Designing a nanobody against a Bacillales DUF3888 domain-containing protein

The target is a DUF3888 domain-containing protein from Bacillales, possibly one domain of it: MSFMTGLQSENPKQTVELWILGVENRSGAVQYALLSPSLQRQTKKQFEKRGWNTGQSSPWVENFRITKVEKISDEKIKFTITYDLRSSYKNFGTGQKEITLGKNPATGKRTWFITKIVTKYKEFEGVTPAETVIK

The starting nanobody, numbered sequentially along its chain, is: QVQLVESGGGLVQAGGSLRLSCAASGSIFSIALYGWYRQAPGKERELVAAIFSGSGRTYYADSVKGRFTISRDNAKNTVYLQMNSLKPEDTAVYYCAALSNVRLLAYWGQGTQVTVSS

This is the structural model for those sequences.
Amino acid sequence: MSFMTGLQSENPKQTVELWILGVENRSGAVQYALLSPSLQRQTKKQFEKRGWNTGQSSPWVENFRITKVEKISDEKIKFTITYDLRSSYKNFGTGQKEITLGKNPATGKRTWFITKIVTKYKEFEGVTPAETVIK
Amino acid sequence: QVQLVESGGGLVQAGGSLRLSCAASGSIFSIALYGWYRQAPGKERELVAAIFSGSGRTYYADSVKGRFTISRDNAKNTVYLQMNSLKPEDTAVYYCAALSNVRLLAYWGQGTQVTVSS
């Protein structure tokens, strides 16, 4: 059974929502299953090094919201999501990620996978292996 | 090694209800996520609902929100899909699936047929 077909969806919003749930539940396996084959190859060792668990006890992320959806082409769509960075003592503010999805029409599959995740860095934010950080 | 066995499918009239069960056995402590998928004739397999084994957080496809409920009984190692207000469009083979966090393996049950007549 292929992880690419197990969780990836014909609805691109569903793929993003499952990735968010993967992050919230600190599951590297769920996050990885939603990545393109190329991004899977690039990140597998990093996920393994973490024991397929991601995130940190503080600050943690919560209250994800999709704030923008940009259809770039029939085979490429970008989601902007925001979320809160919190600890038990402090609100670190609102984080932002841009998640780009694609399809592989050569395979005949209509399911969407994640090709890129860009995170606007917030102080003390933990990120996952598939994320590219900008300041 | 995880084994998943579905049950509870059958024939039901539109507006009716069914409860699907998925009994999980084997090395189930490594499972991060359980899901119910469905595949209708001529269509691709689609995720219907999912539940994280640790947190109990749930996810539903838009087409079933408000009608279907996924739940888990930890004592019985069983995942349920309660399907209410069934429509002919819900006719499909329903598959239980599990994703291991340790080995990156997805496990699938054999499937159970759900048929909703008008």
């Amino acid at each position: 059974m292929s992880f690419m077909t197990g969780l990836q969806s014909e609805n691109p919003k569903q793929t993003v929502e499952l990735w968010i749930l993967g992050v919230e539940n600190r599951s590297g396996a769920v996050q990885y299953a939603l990545l393109s084959p190329s991004l899977q190859r690039q990140t597998k060792k990093q996920f393994e090094k973490r024991g397929w668990n991601t995130g940190q006890s503080s600050p943690w992320v919560e209250n994800f919201r999709i704030t923008k959806v940009e259809k770039i082409s029939d085979e490429k769509i970008k989601f902007t999501i925001t979320y809160d960075l919190r600890s038990s003592y402090k609100n670190f503010g609102t984080g932002q990620k841009e998640i780009t999805l694609g399809k592989n029409p050569a395979t005949g599959k209509r399911t969407w996978f994640i090709t890129k995740i860009v995170t606007k860095y917030k102080e003390f934010e933990g990120v996952t292996p598939a994320e590219t950080v900008i300041k | 090694q995880v084994q998943l066995v579905e049950s509870g499918g059958g024939l039901v009239q539109a507006g009716g209800s069914l409860r699907l069960s998925c009994a999980a056995s084997g090395s189930i402590f490594s499972i991060a996520l359980y899901g119910w998928y469905r595949q209708a004739p001529g269509k691709e397999r689609e995720l219907v609902a999912a539940i994280f084994s640790g947190s109990g957080r749930t996810y539903y496809a838009d087409s079933v929100k408000g009608r279907f409920t996924i739940s888990r009984d930890n004592a019985k190692n069983t995942v349920y899909l309660q399907m209410n207000s069934l429509k002919p469009e819900d006719t499909a083979v329903y598959y239980c699936a599990a994703l291991s966090n340790v080995r990156l393996l997805a496990y699938w049950g054999q499937g159970t047929q759900v048929t909703v007549s008008s």

All structures and binding outcomes here are computed predictions, not measurements.

Problem 1. What does p.Leu33Phe + p.Leu99Asn, in CDR1 and CDR3, do to the starting nanobody, our first parent?

Solution. Predicted binding is weaker, so the parent stays. Phe33 meets target Leu7 and Val30 just as leucine does, but the polar Asn99 keeps only target Phe3, giving up Ala29 and Val30. Binder Tyr37 also loses its hydrogen bond to the backbone of target Leu7. Either replacement could be responsible.

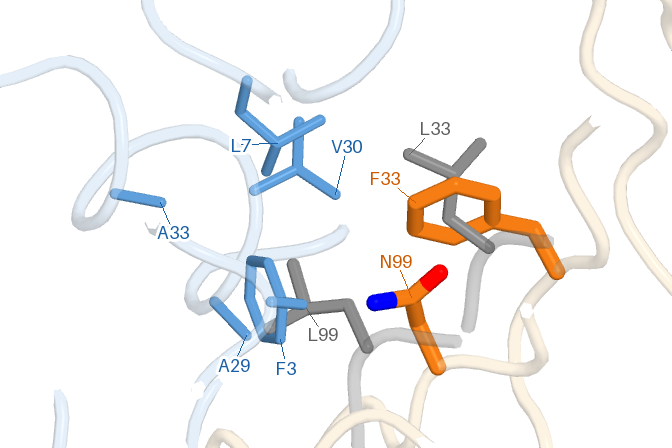
The site of p.Leu33Phe + p.Leu99Asn, with old side chains in gray, new ones in orange, and target residues including Phe3, Leu7 and Val30 in blue. Here and below, any dashes link polar atoms that lie close in one sampled model; the text follows the consensus of the predictions, so the two can differ.

Problem 2. What about an aromatic ring in CDR3, with p.Leu99Tyr alone?

Solution. Predicted binding is about the same, and we keep the parent. The larger side chain trades target Phe3, Ala29 and Val30 for Met4 and Leu7. Binder Asp62 gains a salt bridge to target Lys13, while binder Leu33 leaves target Leu7. Gains and losses seem to cancel.

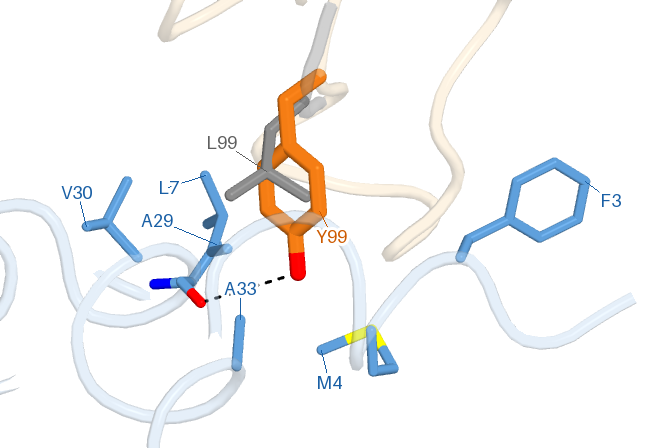
The replacement p.Leu99Tyr among target Phe3, Met4, Leu7, Ala29 and Val30.

Problem 3. How does the nanobody fare with more polar side chains in CDR1 and CDR3, p.Ile31Asp + p.Ala106Ser?

Solution. It is predicted to bind better and becomes the parent. Ser106 preserves alanine's contact with target Phe3 and adds a hydrogen bond to that residue's backbone, in a loop where such groups may be free to pair. Binder position 31 has no stable contact before or after. The new bond is a plausible explanation, but neither replacement is tested alone.

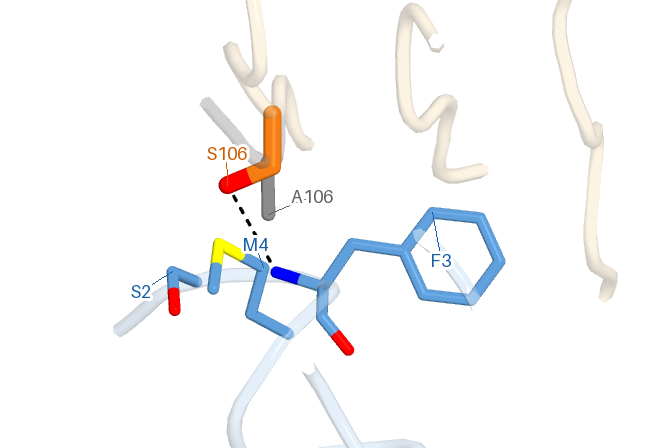
The replacement p.Ala106Ser beside target Ser2, Phe3 and Met4.

Problem 4. What happens when p.Asn101Leu exchanges a CDR3 amide for a hydrocarbon of similar size?

Solution. The modelled interaction gets stronger, and Leu101 is carried forward. Asn101 hydrogen-bonds to target Ser27 and the backbone of Ala29, whereas leucine simply rests against Ala29. An amide must shed water to form such bonds, so they may bring little net gain, and a nonpolar neighbour may suit alanine's methyl group better. Binder Tyr59 also picks up target Leu21.

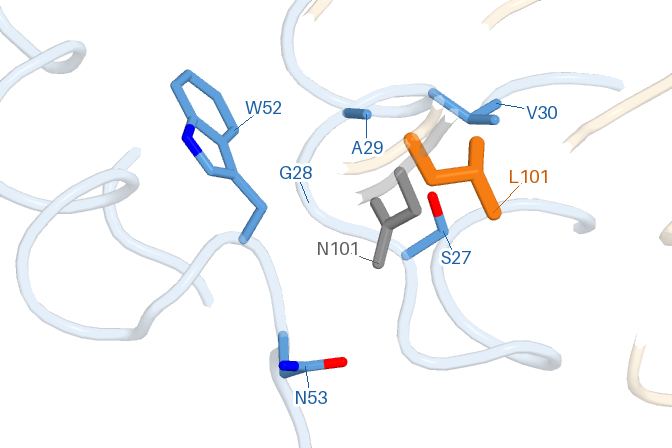
The replacement p.Asn101Leu near target Ser27, Ala29 and Trp52.

Problem 5. Does a negative charge next door, from p.Ser100Asp, make a difference?

Solution. Predicted binding is essentially unchanged, and the parent stands. Neither serine nor aspartate holds a steady contact with the target at this CDR3 position, so the charge apparently has little to act on.

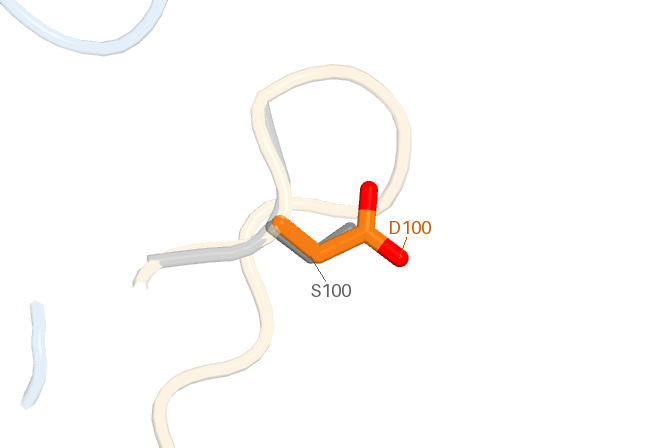
The replacement p.Ser100Asp, with no target residue close enough to draw.

Problem 6. What should we expect from p.Leu33Phe + p.Arg57Ile, in CDR1 and CDR2?

Solution. This design is a poorer predicted binder and is set aside. The parent's Leu33 only grazes target Leu7 and Val30, while Phe33 lies against Leu7 and Leu21. In CDR2, the long Arg57 reaches target Leu21 and Glu24, but isoleucine meets only Asn25. Losing that reach, and a positive charge near a glutamate, may be costly, although the ring could also fit poorly.

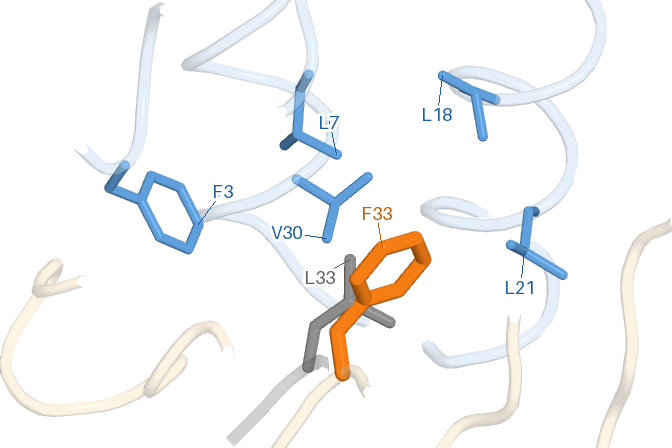
The replacement p.Leu33Phe with target Leu7, Leu21 and Val30.

Problem 7. How does p.Gly35Ser + p.Leu101His, in CDR1 and CDR3, compare with the parent?

Solution. It is predicted to bind worse, so neither replacement is kept. Ser35 touches target Phe3, where glycine has no steady contact. His101, however, exchanges leucine's firm contact with target Ala29 for glancing ones with Arg26, Ser27, Ala29 and Trp52. Binder Arg57 and Tyr59 also lose target Leu21. A nonpolar preference at binder position 101 would fit both this and trial 4, though Ser35 may contribute.

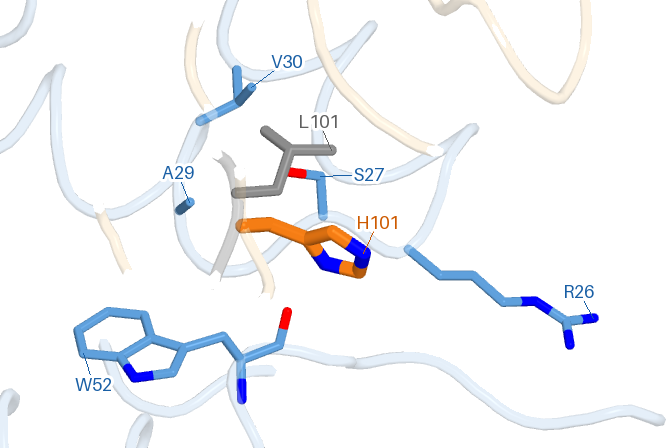
The replacement p.Leu101His near target Arg26, Ser27, Ala29 and Trp52.

Problem 8. What does p.Leu99Asn do by itself in the present parent's CDR3?

Solution. It is predicted to strengthen binding, giving us a new parent. By now Leu99 contacts target Phe3, Met4 and Leu7, and asparagine retains Met4 and Leu7. Elsewhere, binder Glu44 gains a salt bridge to target Arg110, and binder Leu33 and Leu47 settle against target Leu7 and Gln14, respectively, although Ser106 loses its bond to target Phe3.

Asparagine's own contacts do not explain the gain, which may come from these wider adjustments. The same replacement belongs to the losing pair in trial 1, a reminder that its companion and its parent can matter.

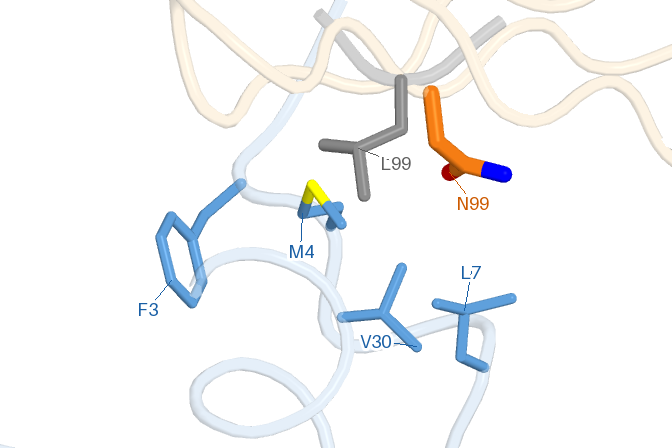
The replacement p.Leu99Asn among target Phe3, Met4, Leu7 and Val30.

Problem 9. In CDR2, p.Tyr59Ser keeps a hydroxyl on a much smaller side chain. What follows?

Solution. The modelled interaction gets weaker, and tyrosine stays. Tyr59 lies along target Gln14, Glu17, Leu18 and Leu21, hydrogen-bonding to Gln14 and Glu17. Serine merely brushes the leucines. The ring probably both covers the nonpolar face of this helix and carries the hydroxyl out to its polar partners.

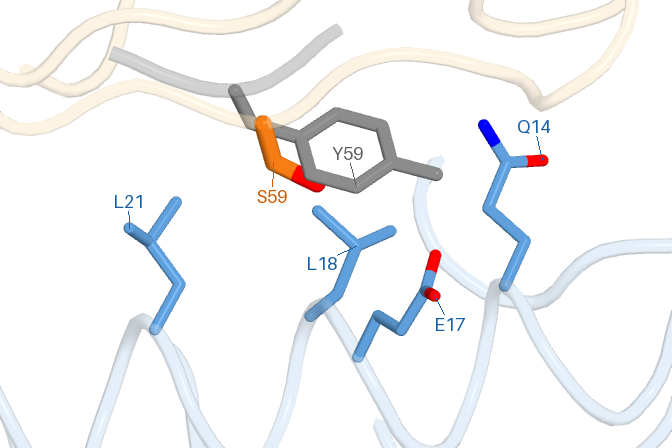
The replacement p.Tyr59Ser facing target Gln14, Glu17, Leu18 and Leu21.

Problem 10. What is the effect of a proline in CDR3, p.Leu105Pro?

Solution. The variant is predicted to bind worse and is dropped. Leu105 leans on target Met1, while proline finds no lasting partner. Neighbouring binder Leu104 loses both its contact with target Phe3 and its backbone hydrogen bond to Met4. Proline restricts the backbone and may disturb the way CDR3 lies alongside the target's N-terminal segment.

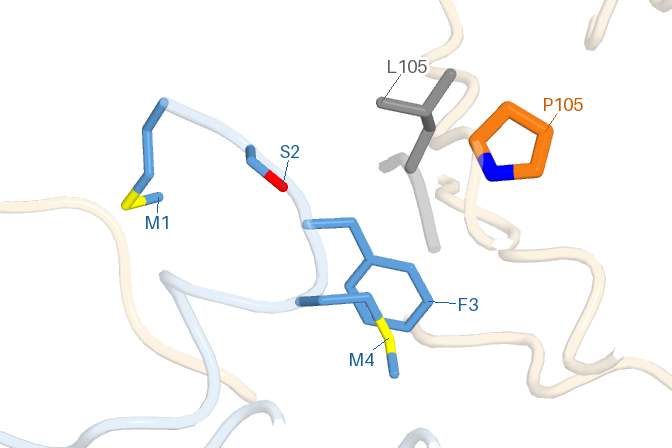
The replacement p.Leu105Pro beside target Met1, Ser2, Phe3 and Met4.

Problem 11. And a longer, flexible side chain one position along, p.Ser106Met?

Solution. The modelled interaction is about as strong as before, so the parent remains. Met106 keeps the backbone-to-backbone hydrogen bond with target Ser2 and adds a contact with Gly6. That bond needs no hydroxyl, which may be why serine is replaceable in this parent.

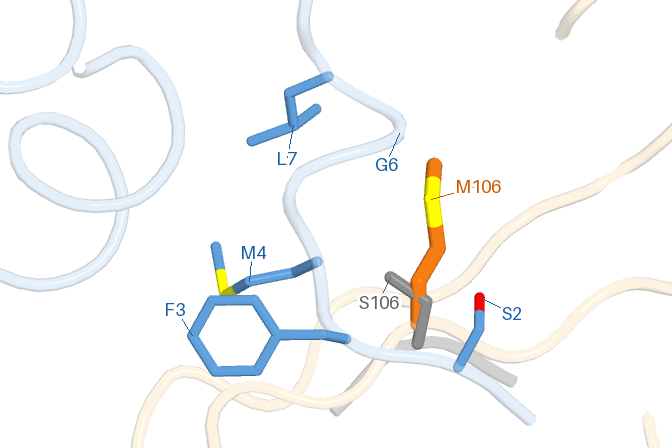
The replacement p.Ser106Met near target Ser2, Phe3 and Gly6.

Problem 12. How does an amide compare with a ring in CDR2, in p.Phe52Gln?

Solution. Predicted binding is far weaker, and phenylalanine is retained. Phe52 spans target Leu21, Asn25, Ser27 and Val30. Glutamine holds only Asn25, albeit with a new hydrogen bond. Binder Tyr59 also loses target Leu21, and binder Leu104 its backbone bond to target Met4. The new polar bond seems a poor exchange for covering a largely hydrophobic patch.

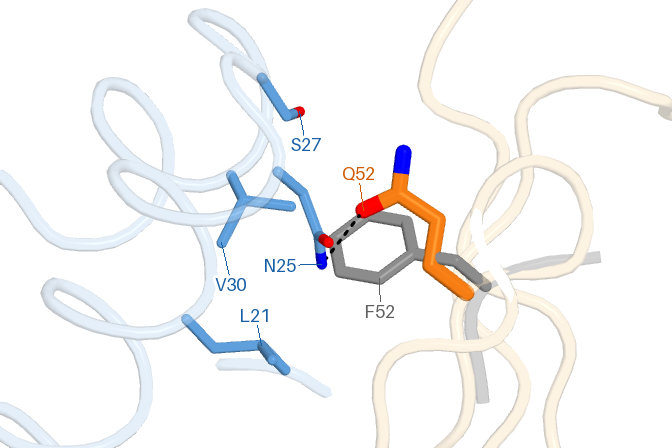
The replacement p.Phe52Gln facing target Leu21, Asn25, Ser27 and Val30.

Problem 13. Where does p.Tyr59Pro + p.Ser106Phe, in CDR2 and CDR3, take us?

Solution. The result is a far poorer predicted binder, and we stay with the parent. Pro59 touches only target Glu17, with none of tyrosine's hydrogen bonds. Phe106 meets target Met1 and Gly6 but loses the backbone bond to Ser2. The whole nanobody shifts, and its Phe52 leaves target Ser27 and Val30. Trial 9 suggests that removing tyrosine accounts for some of the damage, but we cannot say how much.

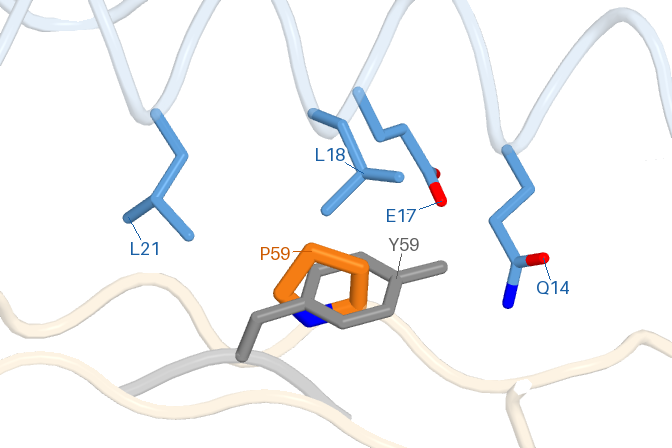
The replacement p.Tyr59Pro with target Gln14, Glu17, Leu18 and Leu21.

Problem 14. What if CDR3 takes two aromatic residues, p.Leu104Phe + p.Ser106Trp?

Solution. The pair is predicted to weaken binding and is not kept. Phe104 contacts target Phe3, Ala29 and Trp52 as leucine does, and Trp106 reaches target Gly6 and Leu7. Yet these positions lose their backbone hydrogen bonds to target Met4 and Ser2, respectively. Bulk at either may push the two backbones apart.

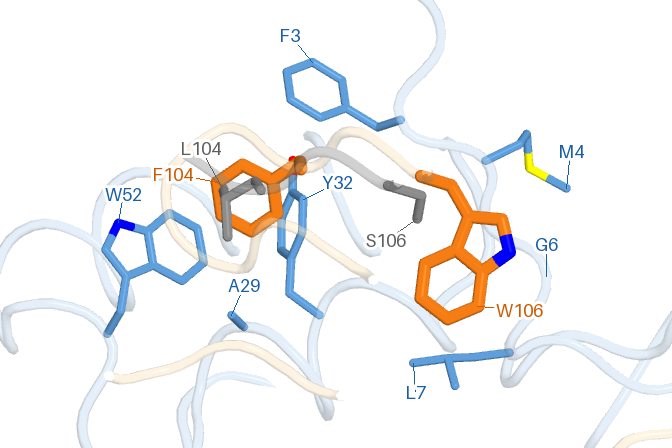
The pair p.Leu104Phe + p.Ser106Trp among target Phe3, Met4, Gly6, Leu7, Ala29 and Trp52.

Problem 15. How about replacing serines in CDR2 and CDR3, with p.Ser55Leu + p.Ser106Tyr?

Solution. The modelled interaction gets much weaker, leaving the parent in place. Leu55 touches target Asn25 but cannot reproduce serine's hydrogen bond to it. Tyr106 meets target Met1 and Gly6, while the backbone bonds to target Ser2 and Met4 disappear. Every aromatic residue tried at binder position 106 coincides with loss of the Ser2 bond, though always alongside another replacement.

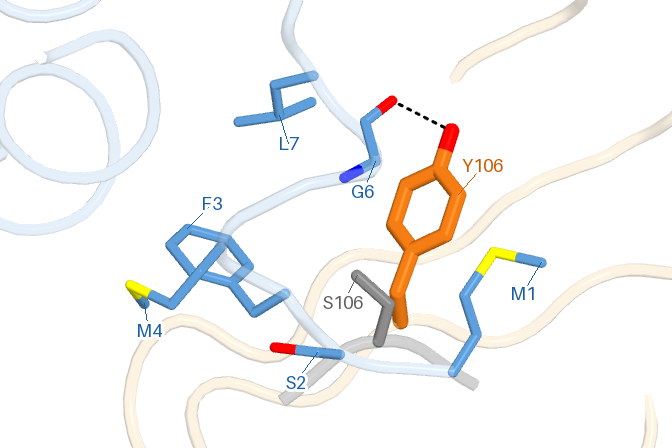
The replacement p.Ser106Tyr beside target Met1, Ser2, Met4 and Gly6.

Problem 16. What comes of shortening a CDR1 side chain by one carbon, with p.Leu33Val?

Solution. This nanobody is predicted to bind worse, so leucine stays. Leu33 sits against target Leu7, whereas valine scarcely reaches Leu7 or Val30. Binder Phe52 loses target Ser27, and binder Leu104 its backbone bond to target Met4. Since Phe33 also appears only in losing designs, leucine's size and shape may suit this spot best of the three.

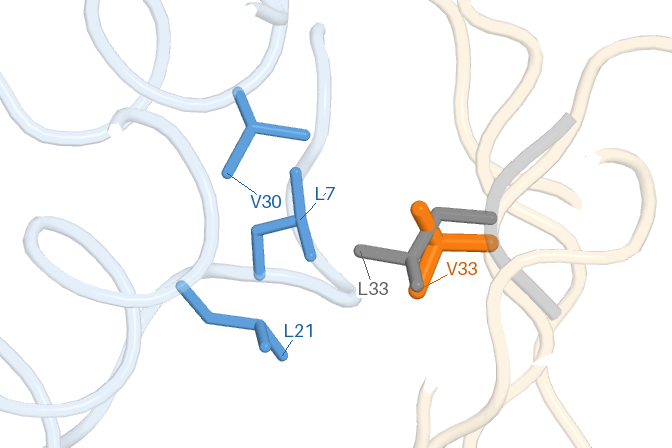
The replacement p.Leu33Val near target Leu7, Leu21 and Val30.

The best design overall comes from trial 8. It carries p.Ile31Asp + p.Leu99Asn + p.Asn101Leu + p.Ala106Ser, has a confidently modelled interface, and is predicted to bind far better than the starting nanobody. Its sequence is: QVQLVESGGGLVQAGGSLRLSCAASGSIFSDALYGWYRQAPGKERELVAAIFSGSGRTYYADSVKGRFTISRDNAKNTVYLQMNSLKPEDTAVYYCAANSLVRLLSYWGQGTQVTVSS

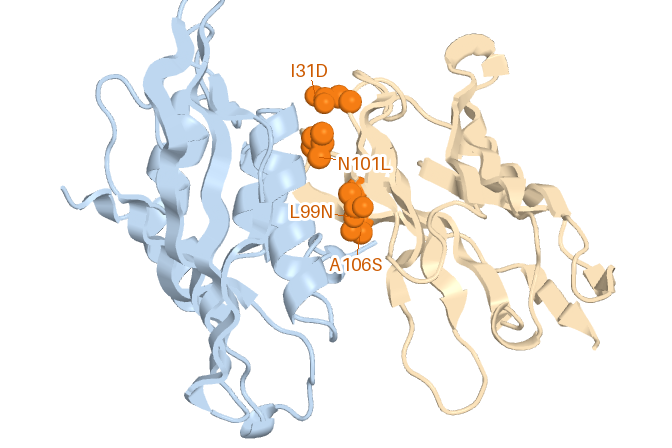
The final complex, with the target in pale blue, the binder in pale orange and the side chains that differ from the start as orange spheres.

What, then, does this target want from a binder? Along the target's mostly helical stretch from Gln14 to Val30, the predictions favor aromatic residues in CDR2: Phe52 over target Leu21 and Val30, and Tyr59 covering target Leu18 and Leu21 while bonding to Gln14 and Glu17. They also favor binder leucines at 33 and 101, against target Leu7 and Ala29, and asparagine at 99 in this setting. Binder Ser55 and Arg57 look worth keeping, though that evidence comes from paired replacements.

At the target's N-terminus, the predictions favor a CDR3 whose backbone at 104 and 106 can pair with target Met4 and Ser2, with leucines at 104 and 105 and serine or methionine at 106. They argue against giving up the CDR2 rings, shortening Leu33 or placing proline at 105, and, less certainly, against aromatic bulk at 106.